Mutations of an antibody Fv against a DUF2442 domain-containing protein

The target, a DUF2442 domain-containing protein from Bdellovibrionales or one domain of it: MIEGAELIEVESVVAEENQTLIVQFNNGQKKKVDLSSLLKNPPPVFAALREANEFKKVSVNPVGGIQWACGADLSAEYLLSA

The starting Fv: VH: QVQLQESGPGLVKPSETLSLTCTVSGGGSSISSSNWGWIRQPPGKGLEWIGSILVFGNTNYNPSLKSRVTISVDTSKNQFSLKMNSMTAADTAVYYCARLAPLYPKNSPTILSSVFLYWGQGTLVTVSS VL: QSALTQPPSVSGAPGQRVAISCTGSSANIGGGNLIHWYQQLPRTAPKLLIYGSNKRRSGVPDRFSGSQSGTSASLVITGLQPEDEADYFCQSSDSSLNTWVFGTGTKVTVL

Backbone model:
Amino acid sequence: MIEGAELIEVESVVAEENQTLIVQFNNGQKKKVDLSSLLKNPPPVFAALREANEFKKVSVNPVGGIQWACGADLSAEYLLSA
Amino acid sequence: QVQLQESGPGLVKPSETLSLTCTVSGGGSSISSSNWGWIRQPPGKGLEWIGSILVFGNTNYNPSLKSRVTISVDTSKNQFSLKMNSMTAADTAVYYCARLAPLYPKNSPTILSSVFLYWGQGTLVTVSS
Amino acid sequence: QSALTQPPSVSGAPGQRVAISCTGSSANIGGGNLIHWYQQLPRTAPKLLIYGSNKRRSGVPDRFSGSQSGTSASLVITGLQPEDEADYFCQSSDSSLNTWVFGTGTKVTVL
């Protein structure tokens, strides 16, 4: 039995090595997200994330996704689908 | 907070093409990481979904409009757009852009449904000779 | 047709209970697809009110509730207030059309 549906949000995020994130969602899921493909040919706002020091500067944003200090952001639904 | 704003002409002649743009701003507003849609509402009437563009670029259109609708994204401007060919008086409506947000069950990545969570203010498009 | 059918209008005095039906088919509500409700105040965009058939969006008063059964869904407003005067739309998906569909809309009038 699937419990009631929720609007998905990120509860926590931690950057790891190799352009990878550990993401906890409000539906109870925890997921390891590999962004290496995105960062091979990134949109301009994501280009800074190739640098490990910038990649580490990630946090949950006010609208339930994640954001980096450089201005890049990703939605919870993107992270869950990736 | 995510903000959406429609822009484009308020008047279109019959048989011509409507072009509307939705500009997305505010935190968590990266166009490429979310699902976006267009909805219209004829004056004094109900809502009709026109189409959506999903994360990774896939489009989905209302079958009744599919032959004349194109939705696209411009990531450099953080915008998405609606192009609708062959406009008629029946297409006179307020046009809204919106962010589509999926619903997920507990402990599952399977999408159960979607809602239109954030809406623009709407723009009236009148089709008149 | 594929639209979800709602009564064109309902009315009630302040403090009363009103219910808005949303009737579909086996392709949508009857197939177990979730129902969402939007409130549209005069001259404004719709706003999500109820999602996942029965969950209130943050900030929505508990006098609003939603349910679904069979091929129908219902939005109930108890303790009706003047500010509840608006148009209300249900929304679901339609498996036969592979689309999102909206209800025909209901005007709530507060007497």

Binder residues are marked HC (heavy chain) or LC (light chain), and unmarked residues belong to the target. Numbering is sequential along each chain, without an antibody scheme. All structures and binding outcomes are computed, and none comes from an experiment.

In the starting model, HC CDR-H1 hydrogen-bonds to target Asp73 and Ser75, while CDR-H2 rests against Tyr78. CDR-H3 covers the target's N-terminal loop from Ala5 to Ile8, reaches Asn27 and Leu80, and forms a salt bridge from HC Arg99 to Glu77. LC Tyr51 and LC Lys55 also meet the N-terminal loop. This design is the first lead.

(1) With HC p.Ser33Asp and HC p.Phe56Tyr, predicted affinity is lower. In the current lead, HC Ser33 lies against target Leu74 and Tyr78, and HC Phe56 also contacts Tyr78. The mutant cannot be placed reliably, so its contacts are unknown. A carboxylate may be poorly suited to this hydrophobic surface near Asp73, but neither mutation is tested alone.

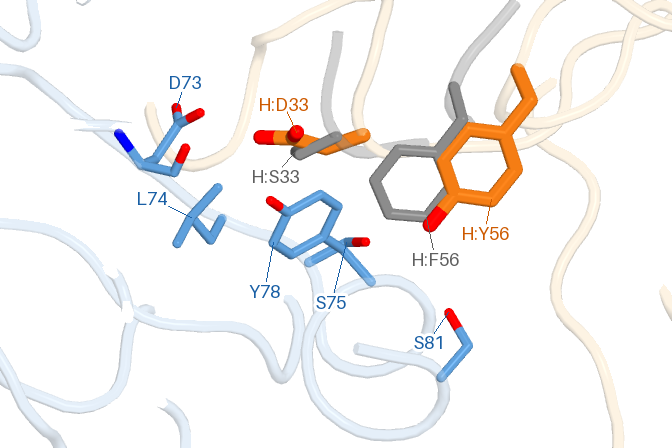
HC p.Ser33Asp and HC p.Phe56Tyr near target Leu74 and Tyr78, with old side chains gray, new ones orange and target residues blue. In every panel, a dashed line is a polar contact in that particular model; the description keeps to bonds found in a majority of the models.

(2) Combining HC p.Leu103Tyr, HC p.Tyr104Glu and HC p.Asn107Met lowers predicted affinity. These CDR-H3 positions originally cover target Ala5 to Ile8 and make backbone hydrogen bonds with Glu6 and Asn27. No dependable pose emerges for the mutant. Replacing the HC Tyr104 ring with an acid plausibly sacrifices packing on Ile8 and Leu80 and repels Glu77.

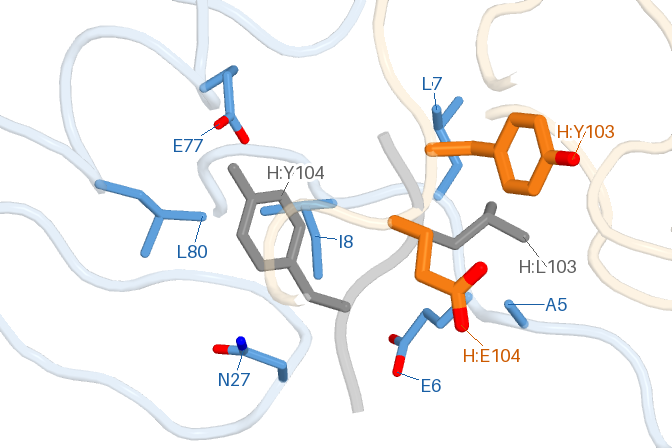
HC p.Leu103Tyr and HC p.Tyr104Glu with target Leu7, Ile8, Glu77 and Leu80.

(3) For HC p.Arg99Val with HC p.Pro105Ser, predicted affinity is lower. Valine cannot preserve the salt bridge to target Glu77, which is a likely cost. Whether HC Ser105 retains the proline's backbone hydrogen bond to Asn27 is unclear because the binding geometry is uncertain.

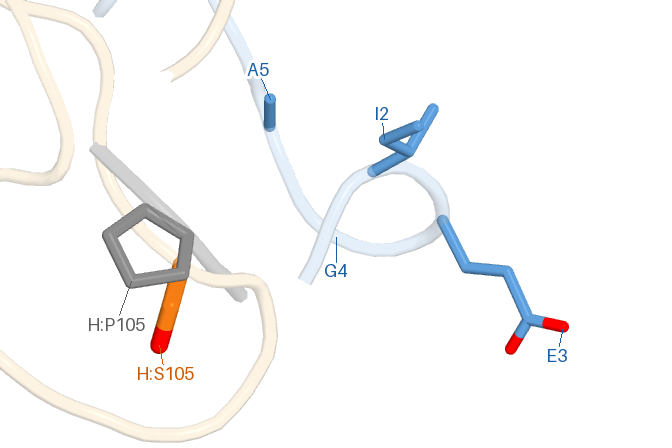
HC p.Pro105Ser beside target Ile2 to Ala5.

(4) The mutant carrying HC p.Arg99Asp, HC p.Pro109His and HC p.Leu112Met has lower predicted affinity. In the current lead, HC Pro109 contacts target Leu80, and HC Leu112 contacts Ile2 and Ala5. The new pose is unreliable, but aspartate would again remove the positive partner of Glu77 and could add repulsion.

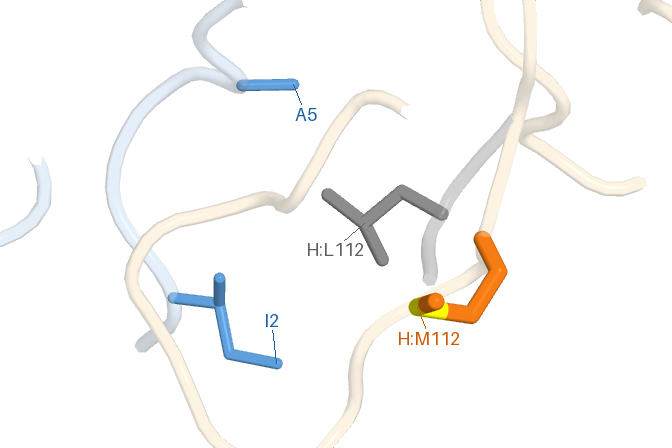
HC p.Leu112Met, superposed on the earlier design's pose, with target Ile2 and Ala5.

(5) HC p.Ser32Phe and HC p.Leu112Thr give higher predicted affinity and are carried forward. The CDR-H1 serine only grazes target Phe46, whereas phenylalanine spreads across Leu38, Pro43, Phe46, Leu74 and Tyr78. HC Thr112 gives up most of the leucine's packing, while LC Leu34 picks up Ile2. Burial of the hydrophobic patch around Phe46 is the likeliest benefit, although the mutations are not separated.

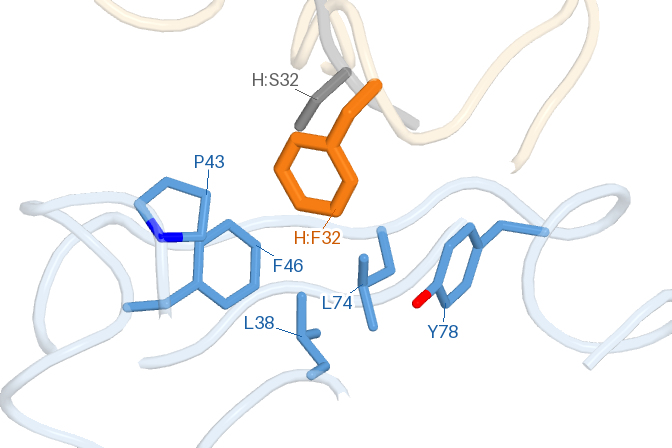
HC p.Ser32Phe with target Leu38, Pro43, Phe46, Leu74 and Tyr78.

(6) LC p.Tyr51Phe and LC p.Lys55Asn leave predicted affinity essentially unchanged, and the current lead stays. The framework ring keeps target Leu7 and also meets Glu6. In CDR-L2, a salt bridge to Glu6 gives way to a hydrogen bond with the Ala5 backbone, possibly an even exchange.

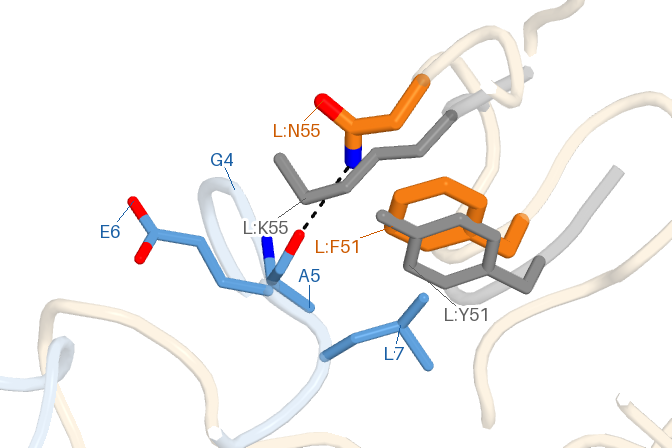
LC p.Tyr51Phe and LC p.Lys55Asn along target Gly4 to Leu7.

(7) With HC p.Asn60Asp, HC p.Pro105Gly and LC p.Ser93Trp, predicted affinity is higher, and all three enter the current lead. HC Pro105 by now only brushes the target, whereas glycine makes a backbone hydrogen bond to Asn27. HC Ser108 regains a bond to Gln29, and HC Thr112 reaches Ile2, suggesting that a freer backbone lets CDR-H3 settle. The other mutated positions make no persistent target contact before or after, so any contribution from them is unexplained.

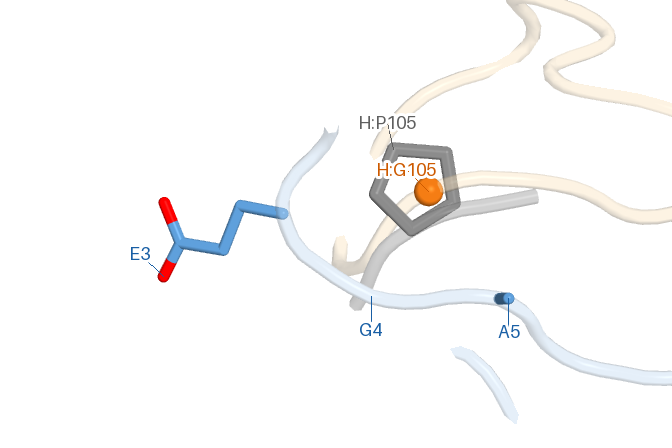
HC p.Pro105Gly near target Glu3, Gly4 and Ala5.

(8) Together, HC p.Ser34Gly, HC p.Phe56Leu and LC p.Gly52Asn lower predicted affinity. LC Asn52 gains a hydrogen bond to the target Ala5 backbone, but LC Lys55 stops packing there. HC Leu56 loses the ring's contact with Tyr78, and HC Gly34 loses faint contacts with Ser75 and Glu77. The losses appear to outweigh the new bond.

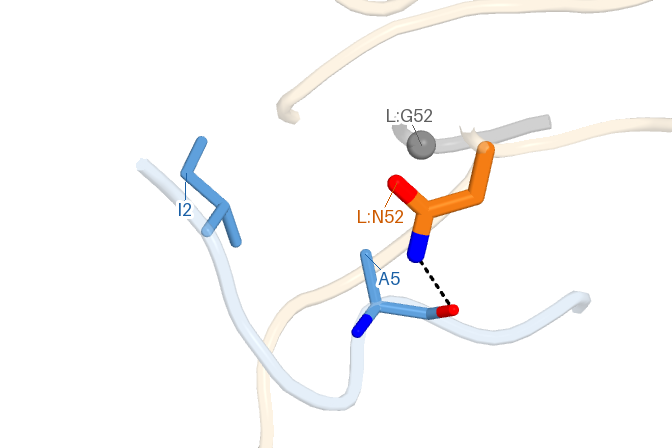
LC p.Gly52Asn with target Ile2 and Ala5.

(9) For HC p.Ser33Lys with HC p.Thr112Ile, predicted affinity is much lower. Lysine still lies against target Leu74 and Tyr78 but lacks the serine hydroxyl's bond to the Ser75 backbone, and neighboring HC Phe32 loses Leu74 and Tyr78. The long side chain probably crowds CDR-H1. Added contacts, including HC Ile112 with Ala5, do not compensate.

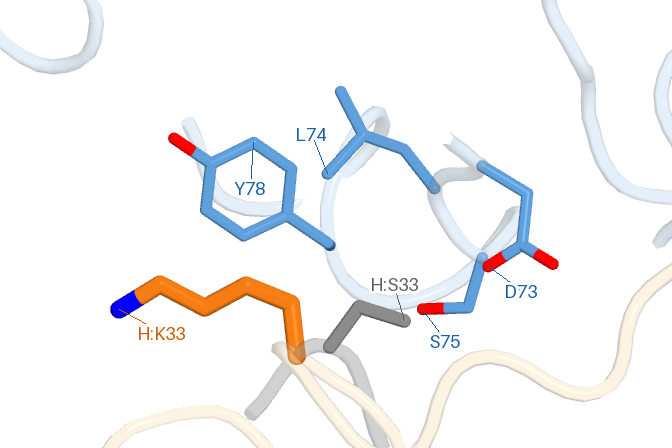
HC p.Ser33Lys with target Asp73, Leu74, Ser75 and Tyr78.

(10) HC p.Ser33Tyr plus HC p.Ser34Ala yields lower predicted affinity. Tyrosine extends to target Leu38 and Phe46 but forfeits the side-chain bond to Ser75, while HC Phe32 loses Leu38, Pro43 and Phe46. The two rings seem to compete for one patch. HC Ala34 remains as marginal to the interface as the serine.

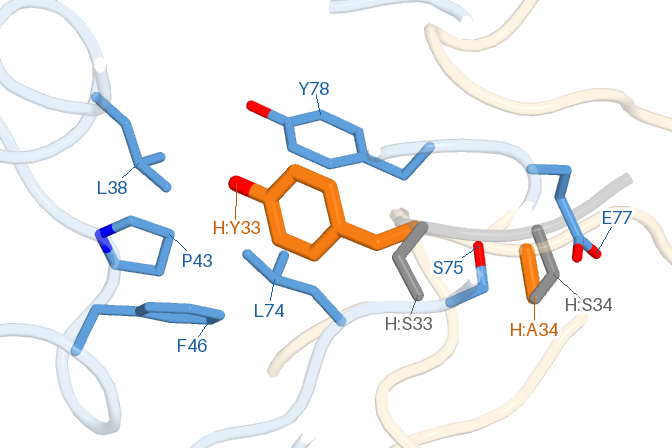
HC p.Ser33Tyr and HC p.Ser34Ala with target Leu38, Phe46, Ser75 and Tyr78.

(11) Introducing HC p.Ser34Pro and HC p.Ile111Pro makes predicted affinity higher, and this mutant becomes the current lead. HC Pro34 turns a glancing contact with target Ser75 into packing. In CDR-H2, HC Val55 gains Glu77, and HC Phe56 gains Ser81 and Ala82. HC residue 111 has no stable target contact in either form. Either proline may help by restricting its loop to a suitable shape.

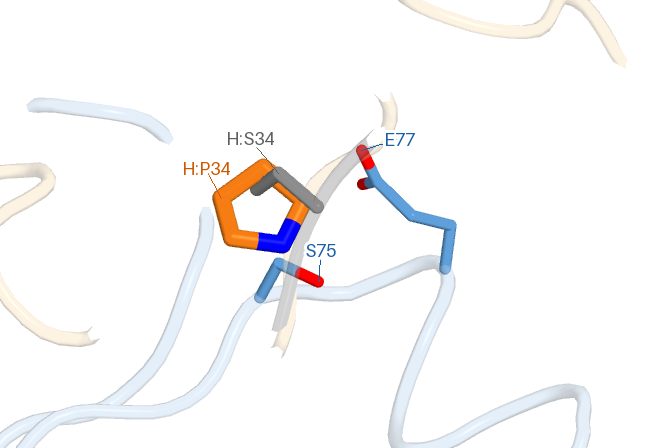
HC p.Ser34Pro beside target Ser75 and Glu77.

(12) With HC p.Ser29Tyr and HC p.Tyr104Phe, predicted affinity is far lower. HC residue 29 trades a backbone hydrogen bond to target Asp73 for packing on Val63. HC Phe104 keeps Glu6, Ile8 and Leu80 but contacts Glu77 instead of Asn27. Backbone bonds from HC Pro102 to Ile8 and HC Ser108 to Asn27 also disappear, suggesting that both loops lose polar anchoring.

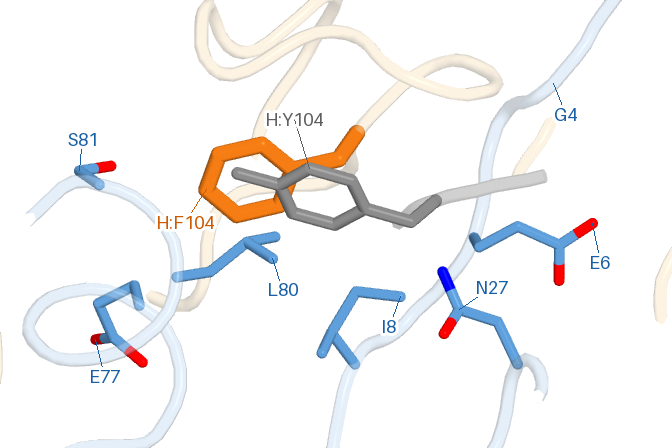
HC p.Tyr104Phe with target Ile8, Asn27, Glu77 and Leu80.

(13) The pair HC p.Ser30Lys and HC p.Tyr104Trp gives much lower predicted affinity. Lysine loses the serine's side-chain hydrogen bonds to target Asp73 and its contact with Phe46. Tryptophan reaches Glu77 and Ser81 but leaves Asn27. The Fv shifts, and HC Phe32 parts from Leu38, Leu74 and Tyr78, so one or both replacements may be too bulky.

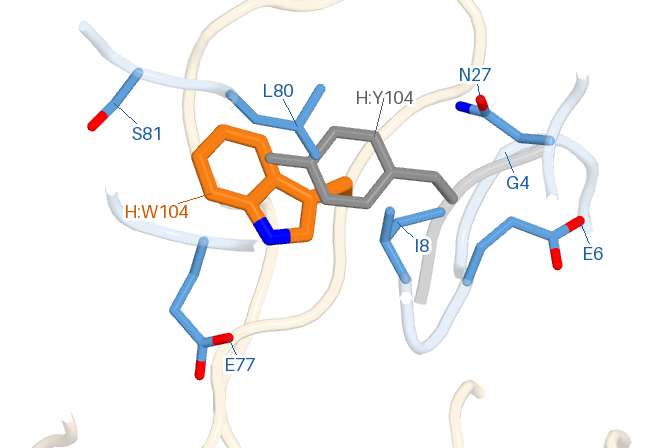
HC p.Tyr104Trp with target Ile8, Asn27, Glu77, Leu80 and Ser81.

(14) When HC p.Val55Thr, HC p.Leu103Asp and LC p.Tyr51Phe are combined, predicted affinity is far lower. No trustworthy pose results. In the current lead, HC Val55 contacts target Glu77 and Tyr78, while HC Leu103 and LC Tyr51 engage Glu6 and Leu7. The LC mutation is tolerated in mutant 6, which points toward the HC changes. Aspartate in particular could repel Glu6 and cover Leu7 poorly.

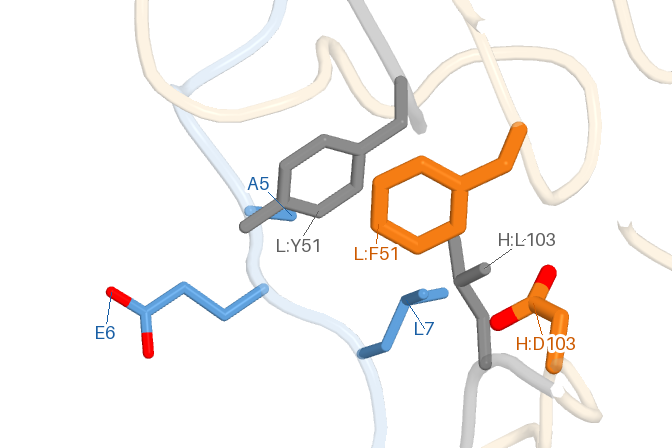
LC p.Tyr51Phe and HC p.Leu103Asp with target Ala5, Glu6 and Leu7.

(15) HC p.Phe56Ile with HC p.Tyr104Phe lowers predicted affinity. Isoleucine retains target Tyr78 but not Ser81 or Ala82, and HC Phe104 again exchanges Asn27 for Glu77. CDR-H1 also loses contacts with Ser75. The tyrosine hydroxyl may orient its ring toward Asn27, although HC Tyr104 is never mutated alone.

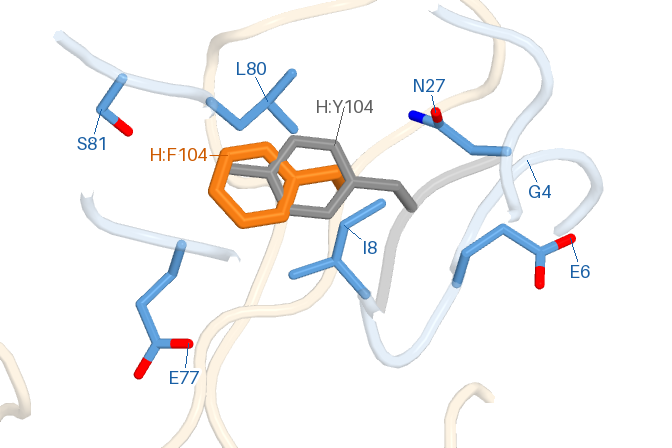
HC p.Tyr104Phe among target Glu6, Ile8, Asn27 and Glu77.

(16) For HC p.Phe32Met and HC p.Ala101Leu, predicted affinity is lower. Methionine retains only target Pro43 from the hydrophobic patch, and firmer contact between HC Leu101 and Leu7 does not make up the difference. Together with mutant 5, this suggests that the patch prefers a broad aromatic ring.

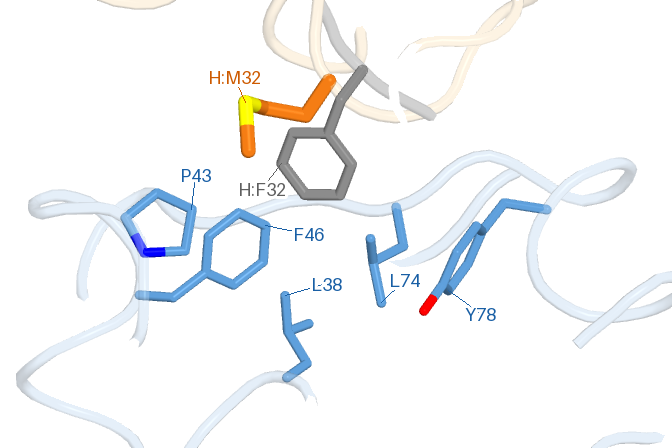
HC p.Phe32Met with target Leu38, Pro43, Phe46, Leu74 and Tyr78.

(17) HC p.Gly28Phe and LC p.Thr99Ala produce higher predicted affinity, and both are kept. Glycine only skims target Asp73, whereas phenylalanine rests on Val63, and HC Asn35 gains packing against Glu77. LC residue 99 makes no lasting target contact either way. Covering Val63 while preserving the neighboring hydrogen bonds is a plausible explanation, though its effect is not isolated.

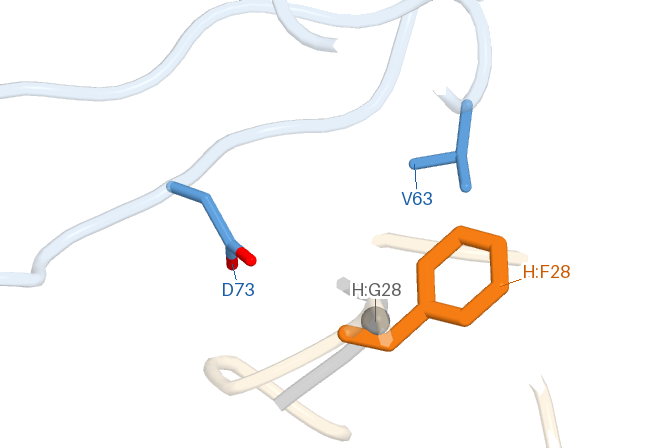
HC p.Gly28Phe with target Val63 and Asp73.

Mutant 17 is the best design overall, with a confidently modelled interface and much higher predicted affinity than the start. It carries HC p.Gly28Phe, p.Ser32Phe, p.Ser34Pro, p.Asn60Asp, p.Pro105Gly, p.Ile111Pro and p.Leu112Thr, together with LC p.Ser93Trp and p.Thr99Ala.

Its sequence: VH: QVQLQESGPGLVKPSETLSLTCTVSGGFSSIFSPNWGWIRQPPGKGLEWIGSILVFGNTDYNPSLKSRVTISVDTSKNQFSLKMNSMTAADTAVYYCARLAPLYGKNSPTPTSSVFLYWGQGTLVTVSS VL: QSALTQPPSVSGAPGQRVAISCTGSSANIGGGNLIHWYQQLPRTAPKLLIYGSNKRRSGVPDRFSGSQSGTSASLVITGLQPEDEADYFCQSWDSSLNAWVFGTGTKVTVL

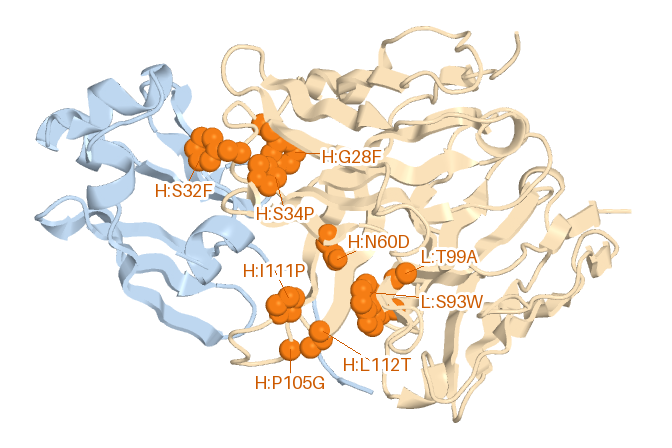
The final complex, with the target pale blue, the binder pale orange and side chains that differ from the start as orange spheres.

Against this target, the predictions favor a CDR-H1 that combines aromatic packing with small polar residues. HC Phe32 covers the patch around target Phe46, HC Phe28 covers Val63, and HC Pro34 meets Ser75. Serines at HC positions 29, 30 and 33 supply hydrogen bonds to Asp73 and Ser75. In CDR-H2, the favored residues are HC Val55 and HC Phe56 against Tyr78. In CDR-H3, they are positive HC Arg99 opposite Glu77, hydrophobic HC Leu103 on Leu7, HC Tyr104 between Ile8, Asn27 and Leu80, and flexible HC Gly105. The LC contacts at positions 51 and 55 appear more tolerant.

The predictions disfavor acids at HC positions 33, 99, 103 and 104, bulky replacements for the hydrogen-bonding serines, loss of the rings at HC positions 32 and 56, and other aromatics in place of HC Tyr104. Because every mutant combines several changes, these preferences are inferences, but added contacts repeatedly fail to raise predicted affinity when they displace established ones.